Researcher: This site on a PaaI family thioesterase from Comamonadaceae mixes hydrocarbon side chains with glutamines, arginines and exposed backbone. A binder has to cover the greasy parts while compensating any polar groups it takes out of water. Ours is a nanobody.

The target sequence is: MDEEVRLMGLLQQALVSAARTRLNDTARALGATDISVVFTAPARGELQASGQATGGGRSVCFCEAELRDAAGQSVARAMGTFRYRAASGA

The starting nanobody is: QVQLVETGGGLVQPGGSLRLSCTASGFTFSNYVMNWVRQAPGKGLEWLSSITQTGELKLYADSVKGRFTISRDNAKNTLYLQMNSLQPDDTAVYFCAKESNGFGYFELDYWGQGTQVTVSS

Modeller: The structures and binding effects here are all computed rather than measured, and may be mistaken. Numbering runs sequentially along each chain, with no antibody scheme. Every mutation is in the nanobody, and each variant is compared with the baseline, the best design so far.

Researcher: Does L59F, in CDR2, weaken binding?

Modeller: No, it is predicted to strengthen it. Leu59 lies against the target's helical Gln13, Ala14 and Ser17. Phenylalanine keeps those contacts and reaches target Ala49 on a strand, so the larger ring plausibly fills the space between helix and strand better. The binder's Trp47 also gains a backbone hydrogen bond to target Asn24, while its Leu108 eases off target Arg20. L59F joins the baseline.

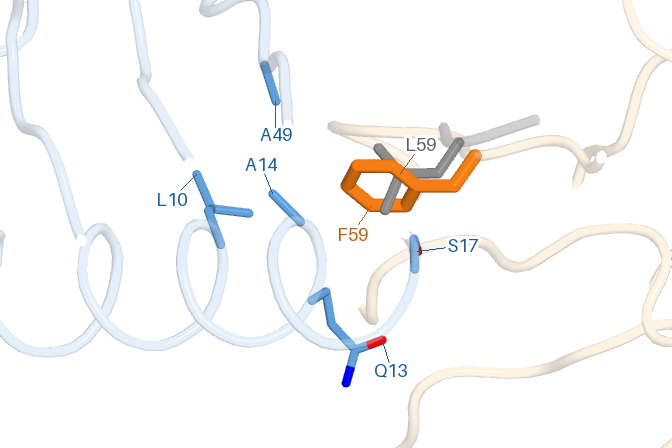
L59F beside target Gln13, Ala14, Ser17 and Ala49, with the old side chain gray, the new one orange and target residues blue. Each close-up shows one of several predicted models, with close polar atoms joined by dashes; the description keeps to bonds found in a majority of the models.

Researcher: Is F59L+G104L+Y105F a stronger or weaker binder than the baseline?

Modeller: Neither, it is modelled as about on par. Returning to Leu59 gives up target Ala49. In CDR3, Leu104 keeps glycine's backbone hydrogen bond with target Ala32 and adds side-chain contact there, while Phe105 reaches target Arg85. These gains may offset the lost ring, though their effects can't be separated. The baseline stays.

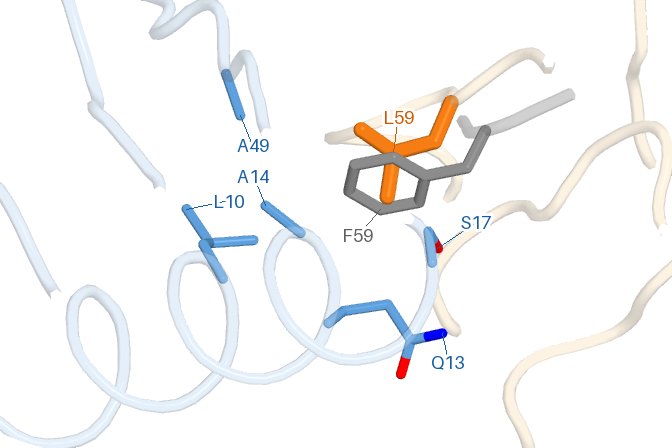
F59L with target Gln13, Ala14, Ser17 and Ala49.

Researcher: Relative to the baseline, is S50E+E56D+G104D tighter or looser?

Modeller: Far looser, by prediction, and no reliable bound arrangement emerges. In the baseline, the binder's Ser50 grazes target Arg20, its Glu56 forms a salt bridge with target Arg6, and its Gly104 bonds to the target backbone. Shortening the bridging acid or burying new charges could each be costly, but no single mutation can be blamed.

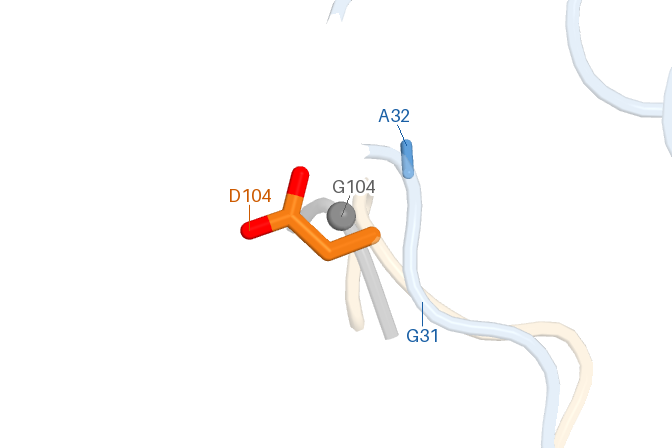
G104D near target Gly31 and Ala32, with the variant laid onto the earlier design's pose.

Researcher: Does E56W weaken binding?

Modeller: Yes, predicted binding falls sharply. Glu56, in CDR2, pairs with target Arg6 and rests against target Leu10. The tryptophan variant can't be placed with confidence, so its contacts are unknown. A bulky neutral ring cannot replace the salt bridge, which is a likely reason.

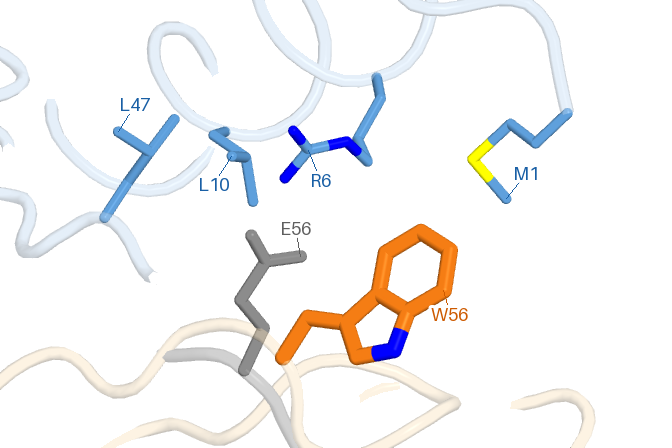
E56W with target Arg6, Leu10 and Leu47.

Researcher: Is Y105L a stronger or weaker binder?

Modeller: Neither, its computed affinity is about level with the baseline, which stays. Tyr105 leans on target Ala29, whereas leucine only brushes target Ala29, Leu30 and Gly31. Elsewhere, the binder's Glu99 gains a hydrogen bond to target Gln13 and its Leu108 meets target Thr26. The aromatic ring seems dispensable here.

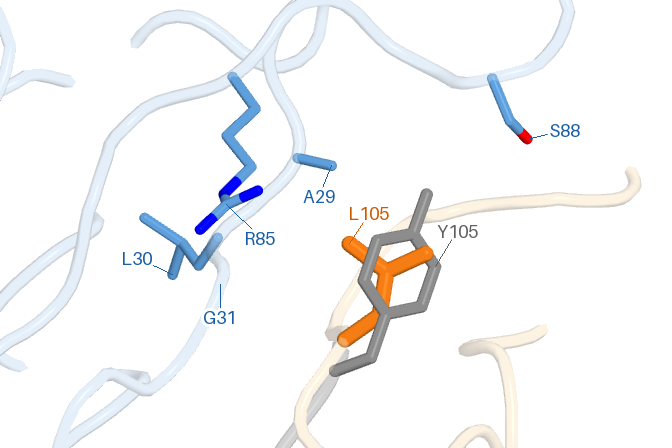
Y105L alongside target Ala29, Leu30 and Gly31.

Researcher: Does L57H+G104M+F106W bind more tightly or more loosely?

Modeller: More loosely, the prediction says. His57 keeps target Leu10 but trades leucine's contacts with target Gln48 and Ala49 for Leu47. Met104 adds contact with target Ala32 and Ile35, and Trp106 keeps phenylalanine's partners while also reaching that alanine. The extra contact doesn't pay off, perhaps because histidine is too polar or CDR3 becomes crowded.

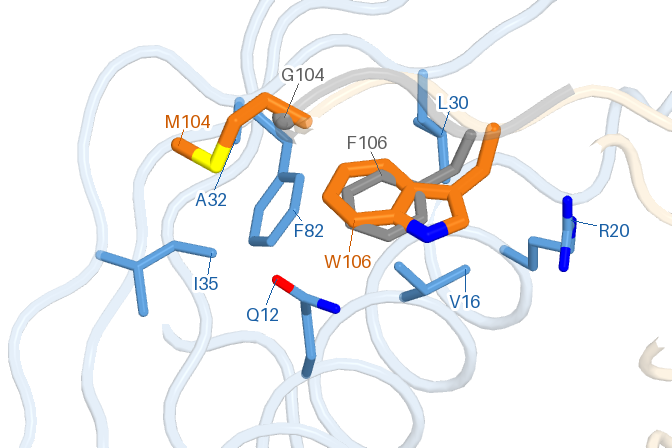
F106W and G104M among target Val16, Leu30, Ala32, Ile35 and Phe82.

Researcher: Does T52H, in CDR2, weaken binding?

Modeller: Yes, by a large predicted margin. Thr52 sits against target Gln13, and histidine touches target Leu10 as well. The binder's Ser50 gains a hydrogen bond to target Ser17, but its Phe59 loses target Ala49. The bigger side chain may push CDR2 out of its close fit.

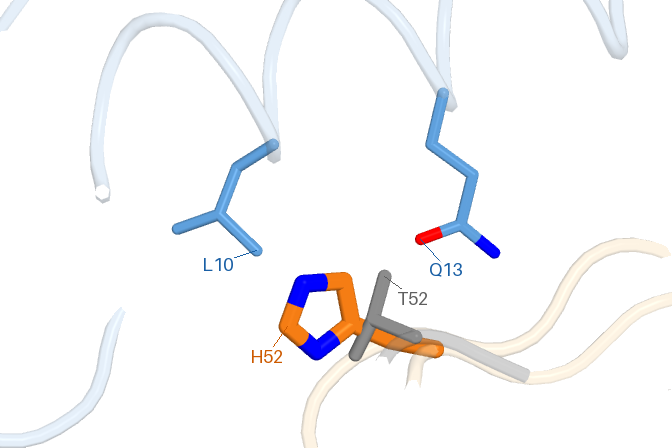
T52H next to target Leu10 and Gln13.

Researcher: Is E56D+L57I+F106W stronger or weaker than the baseline?

Modeller: Much weaker, as modelled. Asp56 has no lasting contact, so the salt bridge to target Arg6 is gone. Ile57 keeps target Leu10 and Ala49 but loses Gln48, and Trp106 again adds target Ala32. Aspartate may be too short to reach the arginine, though this variant doesn't isolate that effect.

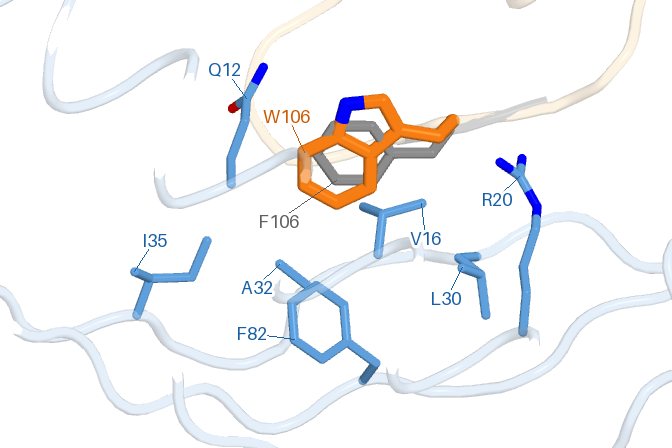
F106W surrounded by target Gln12, Val16, Leu30, Ala32 and Phe82.

Researcher: Is S100T, in CDR3, a tighter or a looser binder?

Modeller: Tighter, by prediction. Neither serine nor threonine makes steady contact with the target, but the binder's Asn35 gains a hydrogen bond to target Arg20. Threonine's branched side chain might steady the loop, although direct contacts don't explain the gain. S100T is carried forward with L59F.

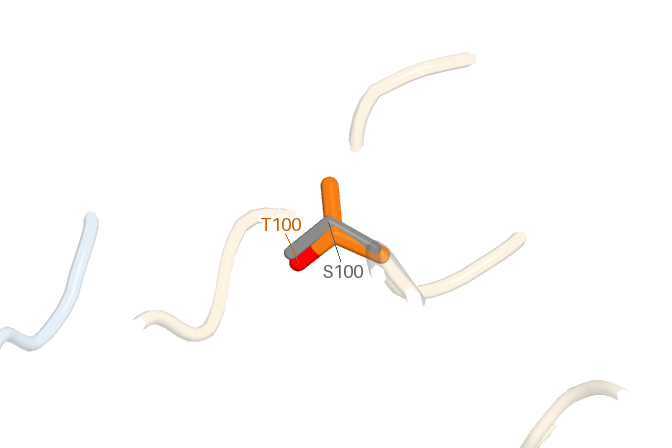
S100T, with no target residue close enough to be drawn.

Researcher: Does E107R weaken binding?

Modeller: Yes, it is expected to weaken it greatly. At this CDR3 position, glutamate and arginine both lie against target Ala29, so the contacts offer no explanation. Reversing the charge might matter in this baseline, but that is conjecture.

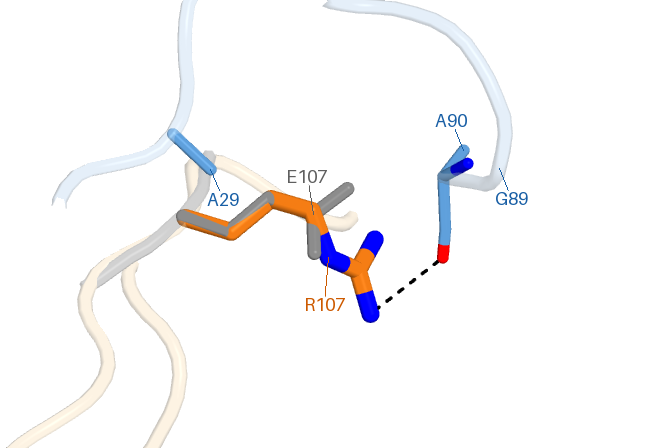
E107R near target Ala29, Gly89 and Ala90.

Researcher: Is E56Q a stronger or weaker binder?

Modeller: Far weaker in the prediction. Glutamine touches target Leu10 and hydrogen-bonds to the backbone of target Leu47, but gives up the salt bridge with target Arg6. The binder's Asn35 also loses its bond to target Arg20. Since glutamine is nearly glutamate's size, the negative charge appears to be what matters.

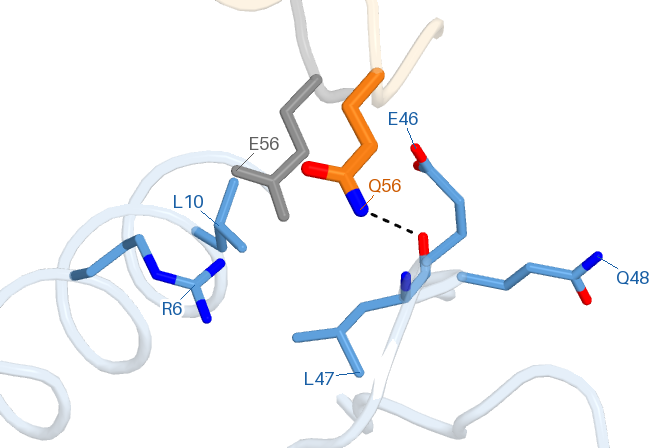
E56Q with target Arg6, Leu10 and Leu47.

Researcher: Relative to the baseline, is F106R tighter or looser?

Modeller: Looser, as computed. Phe106 nestles among target Gln12, Val16, Leu30 and Phe82. Arginine keeps the backbone hydrogen bond with that leucine and bonds to target Gln12 and Gln13, but loses the ring's packing. Polar bonds apparently don't repay leaving this largely hydrophobic patch uncovered.

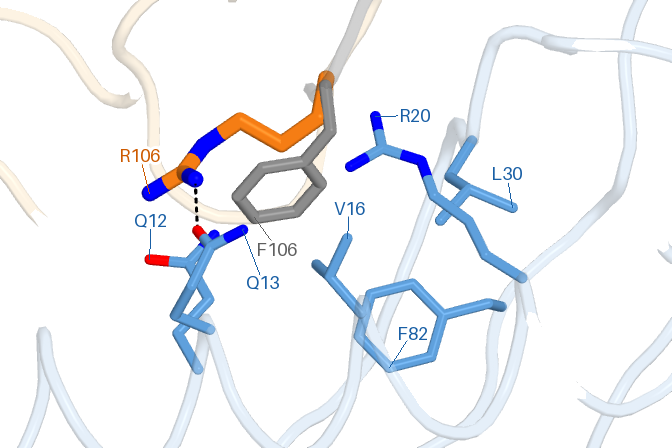
F106R among target Gln12, Gln13, Val16, Leu30 and Phe82.

Researcher: Does F59Q weaken binding?

Modeller: Yes, the predicted loss is large, and the variant has no dependable placement. Phe59 covers target Gln13, Ala14, Ser17 and Ala49. A flexible polar amide is probably a poor substitute for a flat hydrocarbon face against those alanines.

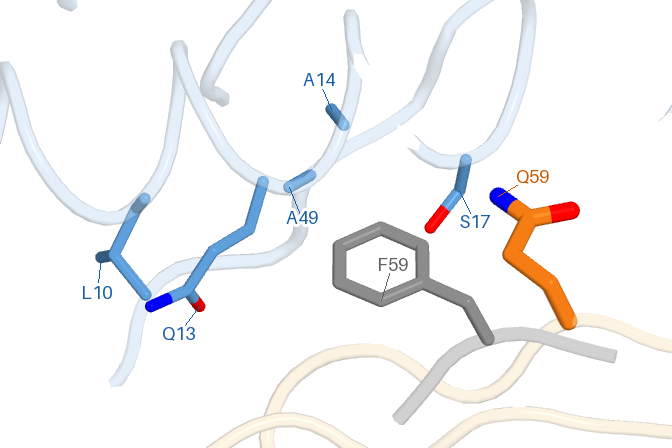
F59Q beside target Gln13, Ala14, Ser17 and Ala49.

Researcher: Is Q53E+G102S+E107R stronger or weaker than the baseline?

Modeller: Stronger, by prediction, and all three mutations are carried forward. Position 53 in CDR2 has no steady contact before or after. Ser102 only skims target Gln12, where glycine makes a backbone hydrogen bond, and Arg107 stays against target Ala29. The gains lie elsewhere: the binder's Leu45 meets target Ala27, its Ser50 bonds to target Ser17, and its Trp47 shifts a backbone bond from target Asn24 to Thr26. Because E107R alone is so unfavorable, one or both companions presumably change or outweigh its effect, perhaps by reseating the nanobody.

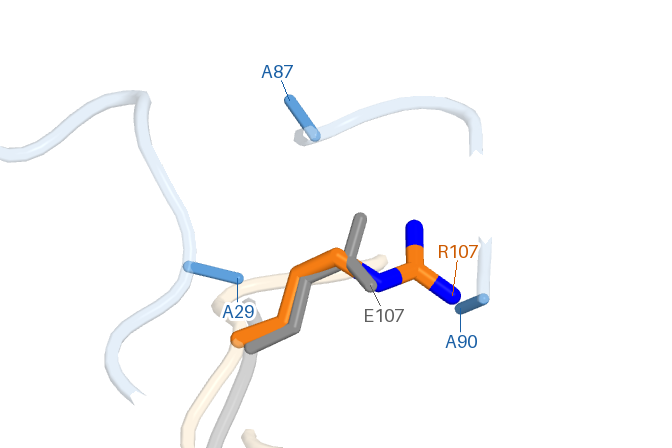
E107R near target Ala29, Ala87 and Ala90.

Researcher: Is V33I+T52S+F106Y a tighter or a looser binder?

Modeller: Much looser in the model, with no trustworthy bound structure. In the baseline, Val33 in CDR1 and Thr52 in CDR2 both meet target Gln13, while the binder's Phe106 fills the hydrophobic patch. Adding a carbon, removing a methyl and adding a hydroxyl are small changes, but together they may spoil a close fit.

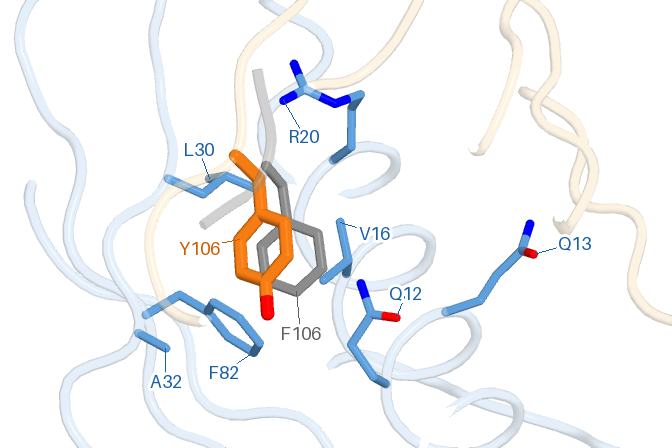
F106Y with target Gln12, Val16, Leu30, Ala32 and Phe82.

Researcher: Does F106Y alone weaken binding?

Modeller: Yes, it is predicted to. Tyrosine keeps phenylalanine's contacts and adds a hydrogen bond to target Gln12, but the binder's Gly104 loses its backbone bond to that residue. The hydroxyl may merely displace an existing partner while being costly to bury. The milder loss suggests that V33I, T52S or both contribute to the previous result.

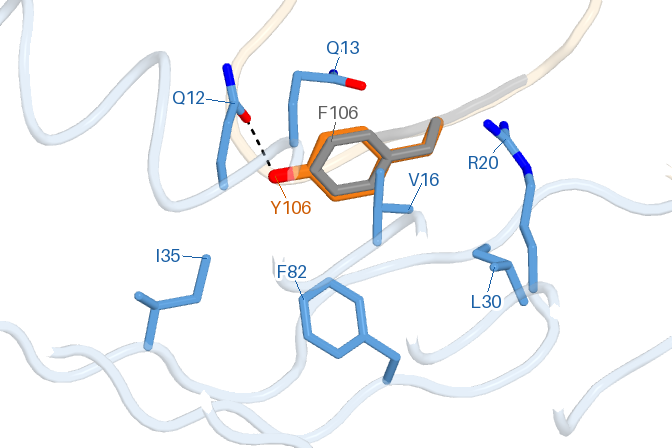
F106Y with target Gln12, Val16, Leu30, Ile35 and Phe82.

Researcher: Is L108I, in CDR3, a stronger or weaker binder?

Modeller: Far weaker, as computed. Leucine lightly touches target Arg20 and Thr26, and isoleucine only the latter. Hydrogen bonds vanish elsewhere, from the binder's Trp47, Ser50 and Glu99 to target Thr26, Ser17 and Gln13 respectively. Branching nearer the backbone may disturb how CDR3 supports the rest of the binding surface.

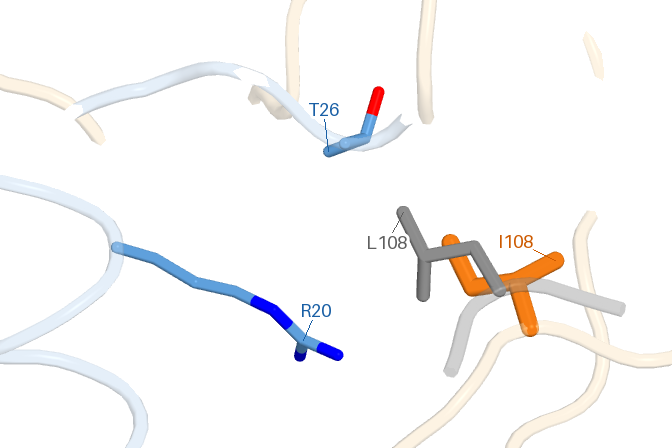
L108I near target Arg20 and Thr26.

Researcher: Which design comes out best overall?

Modeller: The one carrying Q53E+L59F+S100T+G102S+E107R. It is predicted to bind far better than the start, and its interface is modelled with confidence.

Its sequence is: QVQLVETGGGLVQPGGSLRLSCTASGFTFSNYVMNWVRQAPGKGLEWLSSITETGELKFYADSVKGRFTISRDNAKNTLYLQMNSLQPDDTAVYFCAKETNSFGYFRLDYWGQGTQVTVSS

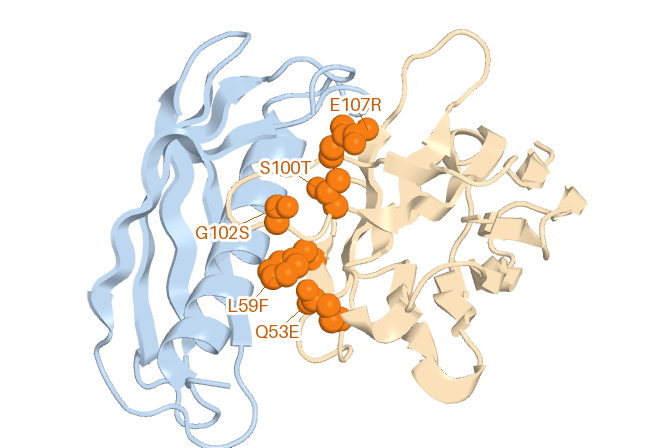
The whole final complex, with the target pale blue, the binder pale orange and side chains that differ from the start as orange spheres.

Researcher: What does this target want from a binder?

Modeller: The predictions favor hydrophobic anchors and a well-placed charge. The binder's Phe59 spans the target's helix and Ala49, and its Phe106 covers target Val16, Leu30 and Phe82, where tyrosine and arginine do less well. Its Glu56 supplies the charge and reach for target Arg6. Around these, binder Leu57 covers target Leu10, the CDR3 backbone pairs with target Leu30 and Ala32, and binder Asn35, Trp47 and Glu99 engage target Arg20.

They also favor threonine at binder positions 52 and 100 and leucine at 108, while 105 tolerates losing its ring. Arg107 is favored only in the company of Q53E+G102S. They argue against neutralizing position 56, putting a polar side chain at 59 or 106, enlarging 52 to histidine, or assuming that a residue with little target contact is free to change.